The target is a tRNA-splicing endonuclease subunit Sen15 domain-containing protein from leotiomyceta.

Target sequence: MARTLATNELPPVSATQEIIEKSKDSIEKSPHPAYLHHLATQIQHNLQYQHSWSALTVHTHSPLTSVALPRPMISGLPPKRAYIHPDEQVAVIKEEHDTGKKIEQIPEREWVLPTHIKETFTLSSFAKVFNAIGVVPPGESSQDEYDEDDEKPVGHQWQGENRQKRLLLATLDEDSTVTYYIMHDGIVKPRQN

Starting minibinder sequence: MTFDEIVEKLEARGFEEVSSSPNLSVFRDSDGNEVILMYDDDDDDAIFIQLLDSSMRPVFDLN

This is the structural model for those sequences.
Amino acid sequence: MARTLATNELPPVSATQEIIEKSKDSIEKSPHPAYLHHLATQIQHNLQYQHSWSALTVHTHSPLTSVALPRPMISGLPPKRAYIHPDEQVAVIKEEHDTGKKIEQIPEREWVLPTHIKETFTLSSFAKVFNAIGVVPPGESSQDEYDEDDEKPVGHQWQGENRQKRLLLATLDEDSTVTYYIMHDGIVKPRQN
Amino acid sequence: MTFDEIVEKLEARGFEEVSSSPNLSVFRDSDGNEVILMYDDDDDDAIFIQLLDSSMRPVFDLN
């Protein structure tokens, strides 16, 4: 097992402690307790260094409403597309066949909800989170520069603001392992439009 | 997709329910892939939660 143990001394803890100390000013102004910020920082570090995400931002307030989020959340850009709708994949394959050209799968910004494995969540907990965020994390506007439905790229109807609202659930275990799940809003609600 | 349609697709792909409680069902296949459905029995509301692999991509596609 090539697992590096953080417990032989405090070197791994000291790197984490440096990050915590540099973030003290933002924690003091935050509506959230420090342990949730430490959790978000650990997940942010994992996304950056283990999964090569870029454009990582920790949010304490909703970009939609400016009201405090239920807990700190992360937005960022994965290096490869994290999810492609099955119907989109079919449409892309057909277009590649019809044109003879490859269609590049452009990664999209994703929301991440940091959690700890020992926490208990309910549907109401997740509903509050989904109600506090938009479909796409802030950064890029919706693109309609071509303006015409006929000019839109294949797959557009499943991308950007047209996608089903979703997030990545990040679960930190006591051994510092992070497990990621994808979670869609409203996929099985009694009525969907 | 409805809850029943999701369960049908999971079973068709070799997933079996391995745990059930009032608000949560866990499905696993023989390869150890895991799907979690979190729901309220009274309202049929559910959230589909899918384990991602180490490259951060879904390990299967429901469609």
């Amino acid at each position: 097992m090539a697992r590096t143990l953080a417990t032989n001394e405090l070197p791994p803890v000291s790197a984490t402690q440096e990050i915590i100390e540099k973030s003290k000013d933002s924690i003091e102004k935050s509506p959230h307790p420090a342990y949730l910020h430490h959790l978000a920082t650990q997940i942010q570090h994992n996304l950056q260094y283990q999964h090569s995400w870029s454009a990582l931002t920790v949010h304490t307030h909703s970009p939609l409403t400016s009201v405090a989020l239920p807990r700190p959340m992360i937005s960022g850009l994965p290096p490869k597309r994290a999810y492609i709708h099955p119907d989109e994949q079919v449409a892309v394959i057909k277009e590649e066949h019809d044109t003879g050209k490859k269609i590049e799968q452009i990664p999209e910004r994703e929301w991440v909800l940091p959690t700890h494995i020992k926490e208990t969540f309910t549907l109401s907990s997740f509903a509050k989170v989904f109600n506090a965020i938009g479909v796409v994390p802030p950064g890029e506007s919706s693109q309609d520069e071509y303006d015409e439905d006929d000019e839109k790229p294949v797959g557009h109807q499943w991308q950007g603001e047209n996608r089903q609202k979703r997030l990545l659930l990040a679960t930190l275990d006591e051994d510092s392992t992070v497990t990621y799940y994808i979670m869609h809003d409203g996929i099985v609600k009694p009525r969907q439009n | 997709m409805t809850f029943d349609e999701i369960v049908e697709k999971l079973e068709a792909r070799g997933f079996e329910e391995v745990s059930s409680s009032p608000n949560l069902s866990v499905f696993r296949d023989s390869d150890g892939n895991e799907v979690i459905l979190m729901y309220d029995d009274d309202d049929d509301d559910a959230i589909f939660i899918q384990l991602l692999d180490s490259s951060m991509r879904p390990v299967f596609d429901l469609n």

All structures here are computed, and every effect on binding is a prediction drawn from them rather than a measurement.

The first trial combines P58→Y and D61→N in the binder's C-terminal loop, and the variant is predicted to bind worse. In the starting design, P58 grazes the target's A82 and Y83, while D61 rests against its P86. The variant has no reliable pose, so its new contacts are unknown and neither mutation can be singled out. The starting sequence remains the working design.

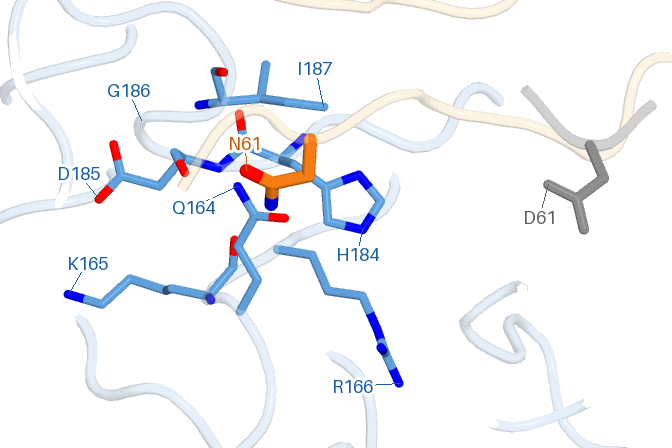
D61→N near target residues Q164–R166 and H184–I187, with the variant laid onto the earlier pose, the old side chain in gray, the new in orange and the target in blue. Only one of the repeated predictions is pictured each time, with dashes for its possible hydrogen bonds; the text follows the consensus of the predictions, so the two can differ.

Trial 2, R57→K, is predicted to be harmless but no help. R57, in the same loop, only brushes the target's R81 and A82. Lysine keeps the positive charge, but the model cannot place this variant with confidence, so its contacts offer no explanation. Arginine stays.

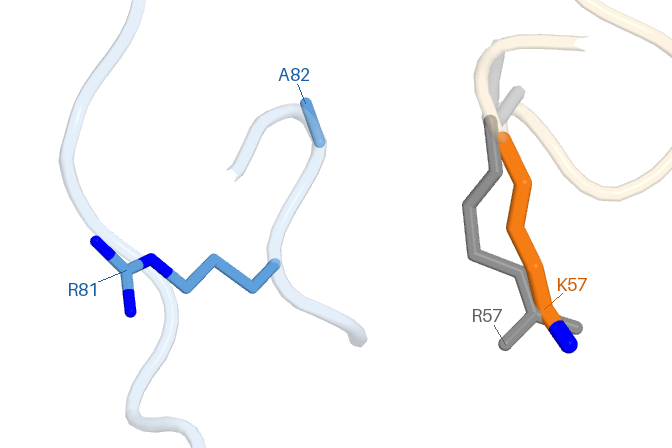
R57→K beside the target's R81 and A82.

Trial 3 pairs M38→F in binder strand 3 with I47→L in strand 4, and scores about level with the working design. M38 lies against the target's T122, L123 and F126; phenylalanine keeps these and adds F121. Leucine at 47 meets the same target residues as isoleucine: L123, F126 and M183. The binder's R57 also gains a hydrogen bond to the backbone of target R81. These additions bring no net benefit, and the pair is set aside.

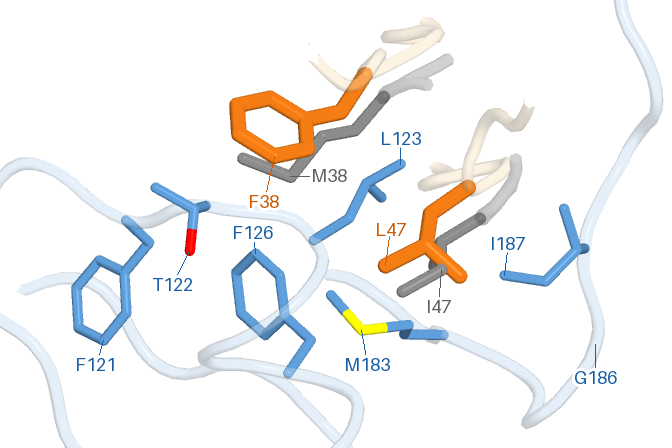
M38→F and I47→L among the target's F121, T122, L123, F126 and M183.

With A46→S and Q50→I in trial 4, predicted affinity falls. Both sit in binder strand 4, where A46 touches the target's V188 and Q50 makes a backbone hydrogen bond with its I182. No dependable pose emerges, and this trial alone cannot separate the two mutations. Neither is kept.

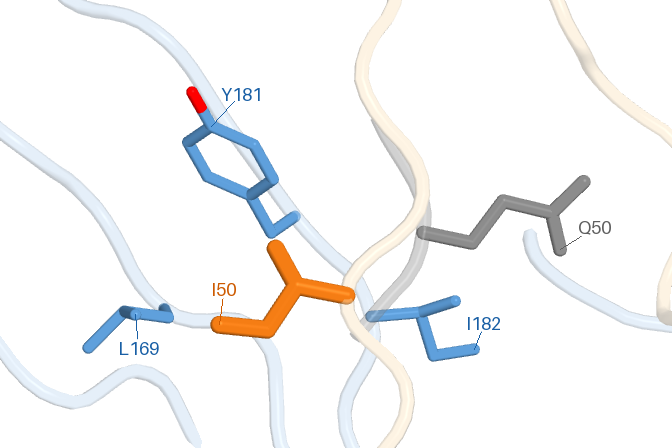
Q50→I near the target's L169, Y181 and I182, with the variant laid onto the earlier pose.

In trial 5, I47→T is predicted to be harmful. The binder's isoleucine sits against a greasy patch formed by the target's L123, F126 and M183. The variant's placement is uncertain, but a shorter side chain bearing a hydroxyl would plausibly cover that patch poorly. The working design is unchanged.

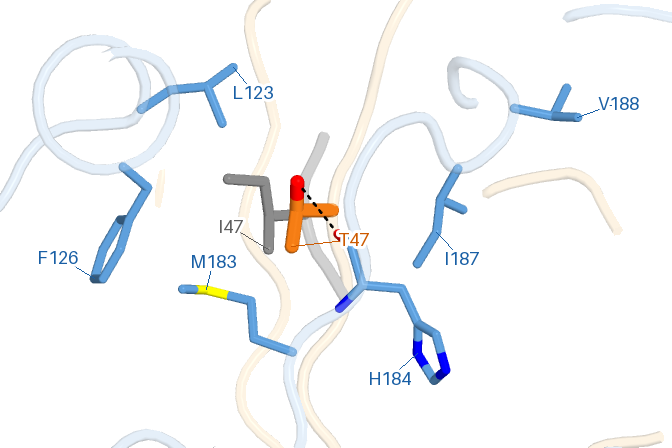
I47→T near the target's L123, F126 and M183.

Trial 6 tests Q50→I alone, and it underperforms in silico. Again the pose is unreliable, so the fate of the backbone bond to target I182 is unknown. This mutation could account for the result of trial 4 without A46→S. Isoleucine generally suits strands, so a poor fit to that conformation is an unlikely cause. Glutamine stays.

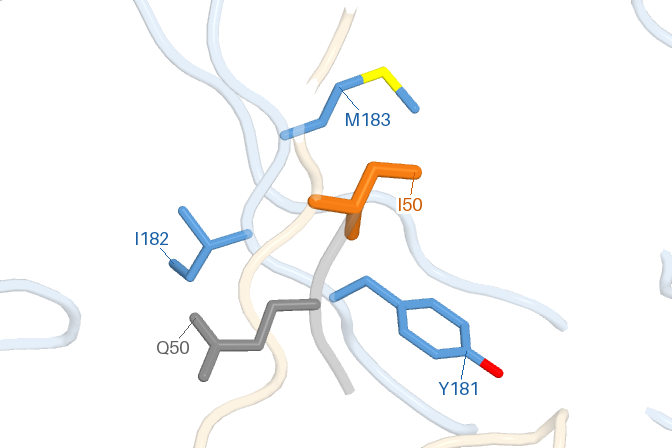
Q50→I beside the target's Y181, I182 and M183.

Trial 7 makes I47→L by itself, and the variant is predicted to bind far better. The target partners are still L123, F126 and M183. Leucine has isoleucine's size and greasiness but branches farther from the backbone, which may let it settle into the patch more comfortably. Elsewhere, binder D4 now touches target R191, and binder R57 bonds to the backbone of target R81. In hindsight, M38→F seems to have canceled this benefit in trial 3. The L47 variant becomes the working design.

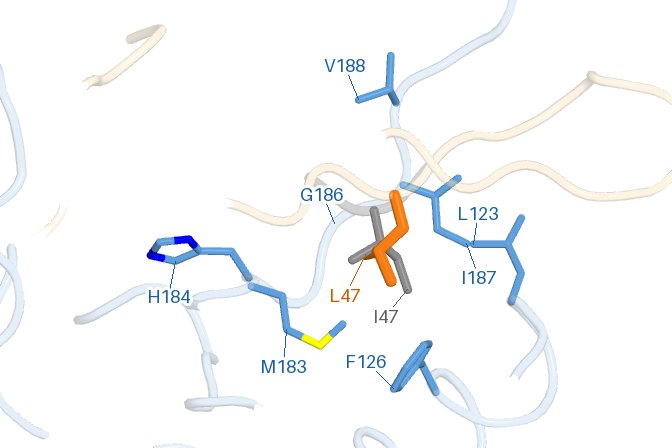
I47→L against the target's L123, F126 and M183.

V26→T, in trial 8, leaves predicted affinity about where it was. Neither side chain at this position in binder strand 2 has a lasting contact with the target. The binder's F3 and D4 lose their contacts with target R191, and F3 its backbone bond with target K189, which suggests that these matter little. The mutation is not carried forward.

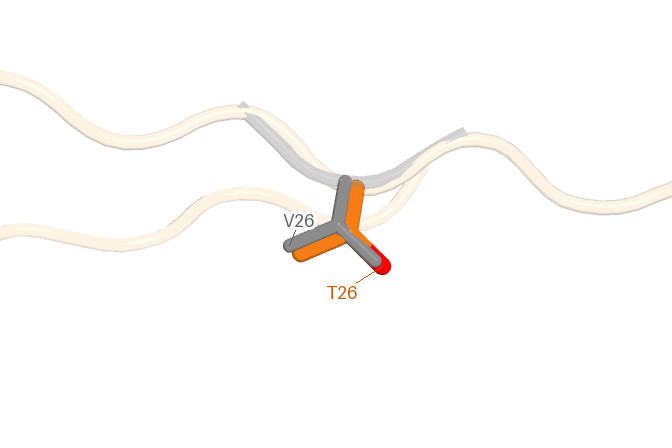
V26→T, with no target residue close enough to be drawn.

Trial 9, F48→L, scores below the working design. Both side chains, in binder strand 4, only skim the target's I182, M183 and H184, so the contacts do not explain the drop. The larger ring may help support the binder's own fold, and it is retained.

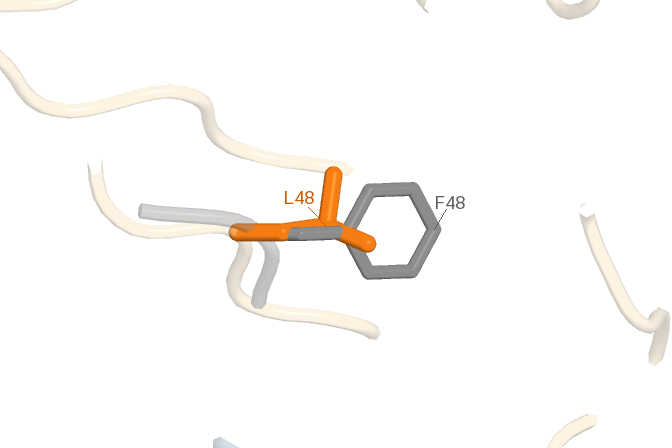
F48→L, with no target residue near enough to appear.

Trial 10 brings D45→V and A46→K together, and predicted affinity rises sharply. D45, in the loop before binder strand 4, lies against the target's I187, which valine touches only lightly here. A46 has a backbone hydrogen bond with target V188, whereas lysine instead reaches L123, presumably with the hydrocarbon part of its side chain. Binder E34 gains contact with target Y181, while F3 and D4 again let go of the target's tail.

Removing a charge beside an isoleucine may help, as may covering more of L123 or making an acidic stretch of the binder less negative. The credit cannot be divided, and both mutations enter the working design.

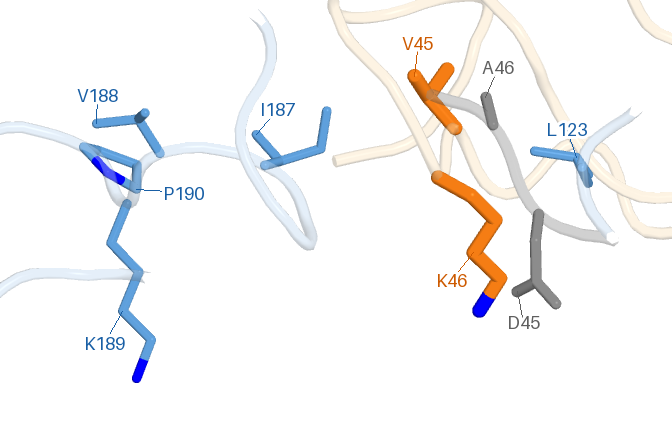
D45→V and A46→K near the target's L123 and I187–P190.

In trial 11, L51→K outperforms the working design in silico. Leucine, in binder strand 4, touches the target's Y181; lysine keeps that contact and extends to T179. Its long chain can probably lie along the tyrosine ring while leaving the charged tip in water. K51 is carried forward.

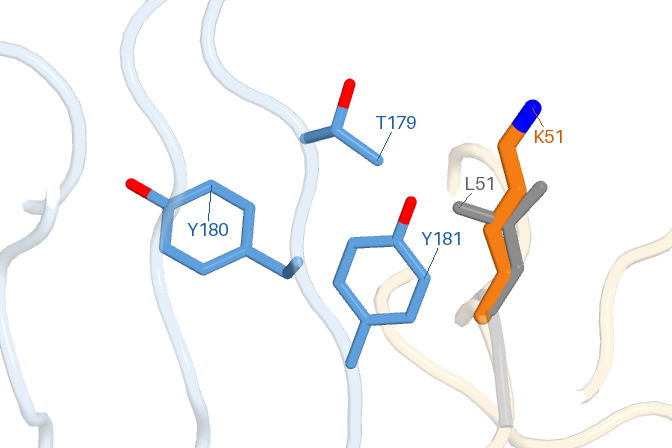
L51→K alongside the target's T179, Y180 and Y181.

Trial 12, Q50→Y, is predicted to bind far worse. The backbone bond to target I182 survives, and the ring adds packing on that same residue. However, binder R57 loses its bond to target R81, and binder N63 leaves target P190. The ring may disturb the binder's C-terminal loop, trading a local contact for more distant ones. It is dropped.

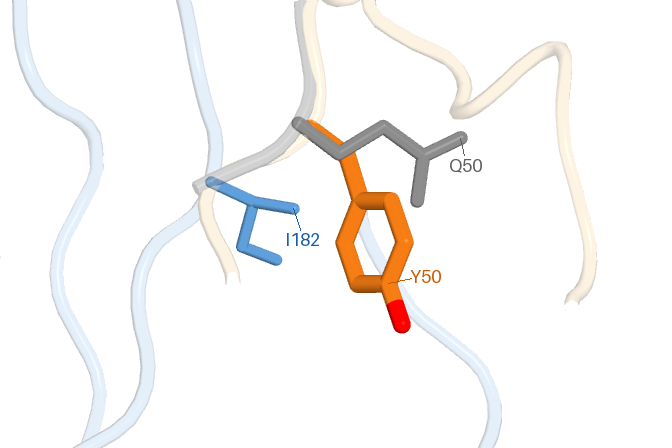
Q50→Y next to the target's I182.

Predicted affinity falls with M56→G in trial 13. From the binder's loop, methionine reaches the target's H51, W53 and Y180, an aromatic cluster well suited to its flexible, sulfur-containing side chain. Glycine gives up that packing and merely grazes target A82, and the neighboring R57 loses its bond to target R81. Methionine, which appears to anchor the loop, stays.

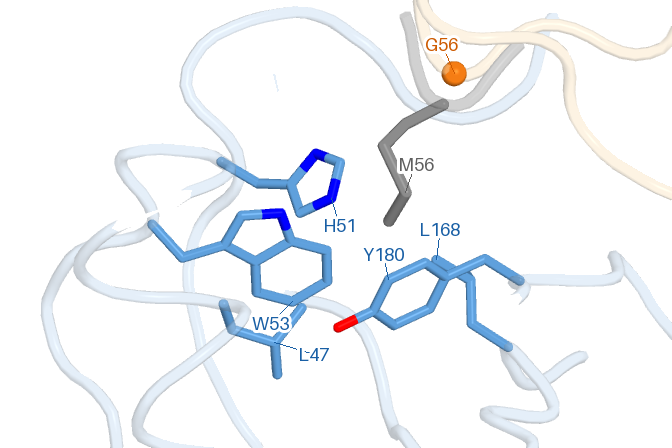
M56→G facing the target's L47, H51, W53, L168 and Y180.

Trial 14 makes I49→A, which is predicted to be harmful. Isoleucine in binder strand 4 spans the target's Y181 and M183, while alanine reaches only M183. The binder's L47 picks up target F130, but this apparently does not make up for the lost cover on the tyrosine. I49 is kept.

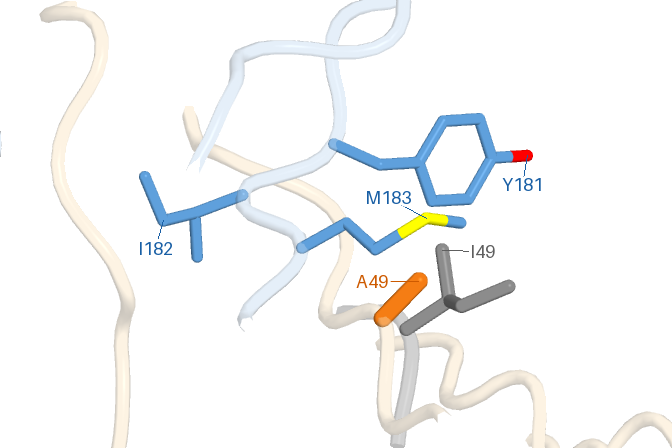
I49→A opposite the target's Y181, I182 and M183.

The variant in trial 15, L62→R, underperforms in silico. Leucine, near the binder's C terminus, has only glancing contact with target I187, and arginine finds no stable partner. Its neighbors lose their hold too, D61 on target P86 and N63 on target P190. Leucine may help position the end of the chain, and it remains.

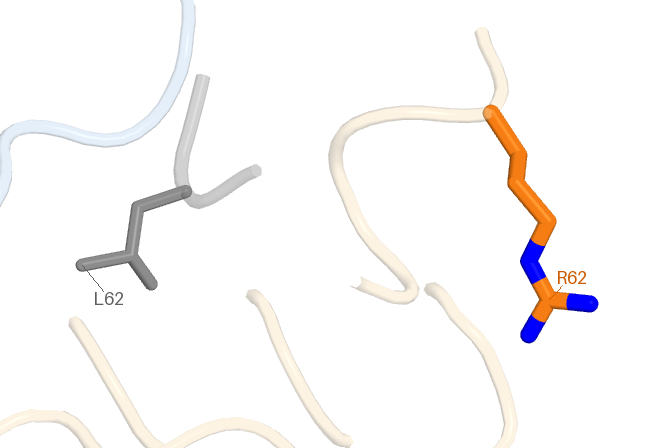
L62→R with the old binder laid onto the new pose and no target residue close enough to be drawn.

Trial 16, Q50→P, scores below the working design. The model retains a backbone bond with target I182, which both the new proline and the binder's P58 now lie against. Proline lacks an amide hydrogen and usually suits strands poorly. Yet isoleucine and tyrosine also lose here, so the shared problem may be the removal of a flexible, polar side chain. Q50 is kept.

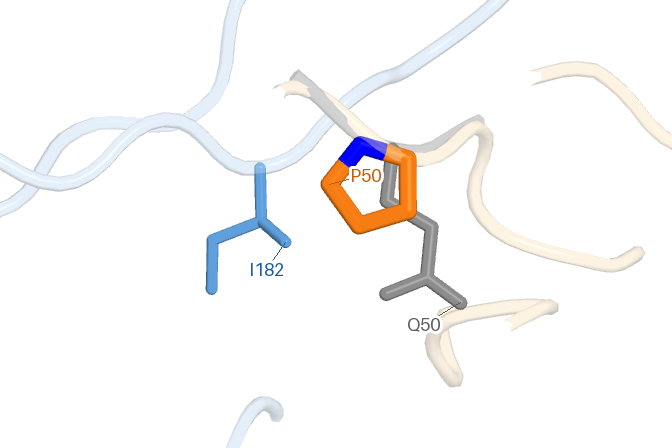
Q50→P beside the target's I182.

L52→M, in trial 17, is predicted to bind worse. Just past binder strand 4, leucine nestles among the target's L168, Y180, Y181 and I182 and makes a backbone hydrogen bond with Y180. Methionine preserves all this and adds target A82, while binder P58 gains target I182. The contacts therefore do not explain the loss, though compact leucine may fit more snugly than a floppier chain. Leucine stays.

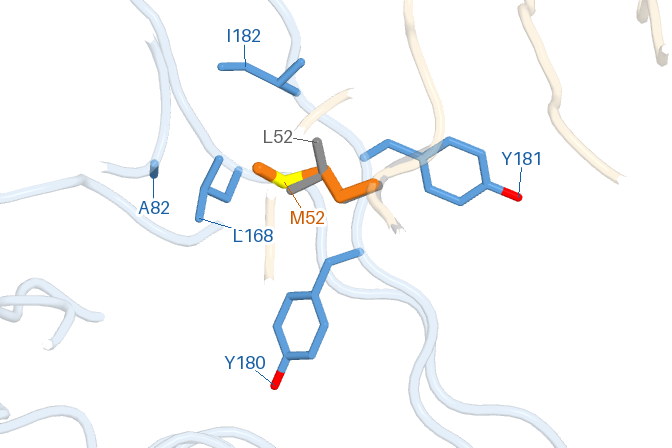
L52→M among the target's A82, L168, Y180, Y181 and I182.

In trial 18, E34→F is predicted to be very harmful. Glutamate in binder strand 3 both touches the target's Y181 and hydrogen-bonds to it. Phenylalanine cannot supply that side-chain bond and keeps no lasting target contact, and binder I36 loses Y181 as well. This tyrosine seems to need a polar partner alongside its greasy ones, so E34 is retained.

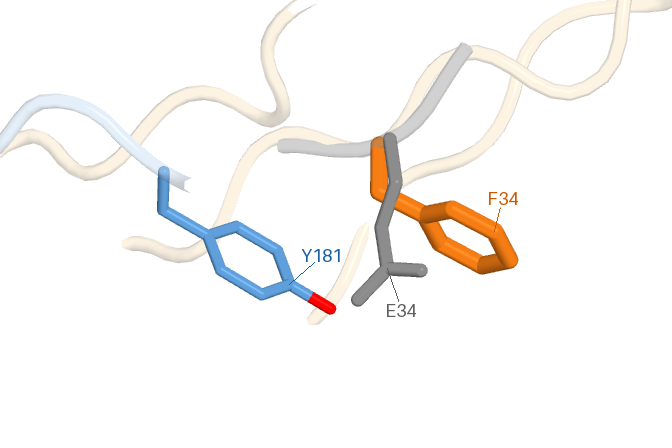
E34→F near the target's Y181.

The best design overall is the one from trial 11. It carries D45→V, A46→K, I47→L and L51→K, and is predicted to bind far better than the starting design.

Final sequence: MTFDEIVEKLEARGFEEVSSSPNLSVFRDSDGNEVILMYDDDDDVKLFIQKLDSSMRPVFDLN

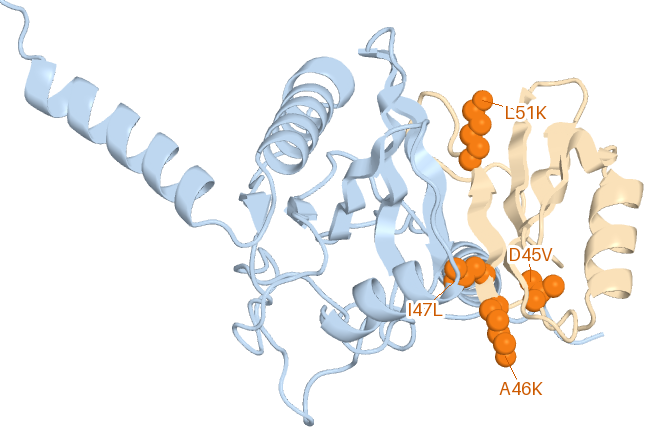
The whole final complex, with the target in pale blue, the binder in pale orange and the side chains that differ from the start as orange spheres.

The predictions favor a binder that pairs with the target's T179–H184 strand, making backbone hydrogen bonds from binder positions 50 and 52 to target I182 and Y180. The target's hydrophobic patch of L123, F126 and M183 is best served by leucine at binder position 47, with M38 alongside. Target Y181 favors a mixed surround from the binder: aliphatic I36 and I49, the long chain of K51 and a hydrogen bond from E34. Binder L52 suits the surface around target L168 and Y180, and M56 suits the aromatic cluster of H51, W53 and Y180. V45 and K46 are favored as a pair, near target I187 and L123.

The predictions argue against small or polar residues at the binder's hydrophobic anchors 47, 49 and 56, against trading E34 for a greasy ring, and against replacing Q50 with isoleucine, tyrosine or proline. Binder F48 and L62 are also best kept, although they hardly meet the target. Extra contacts alone are a poor guide here, since several variants gain them and score no higher.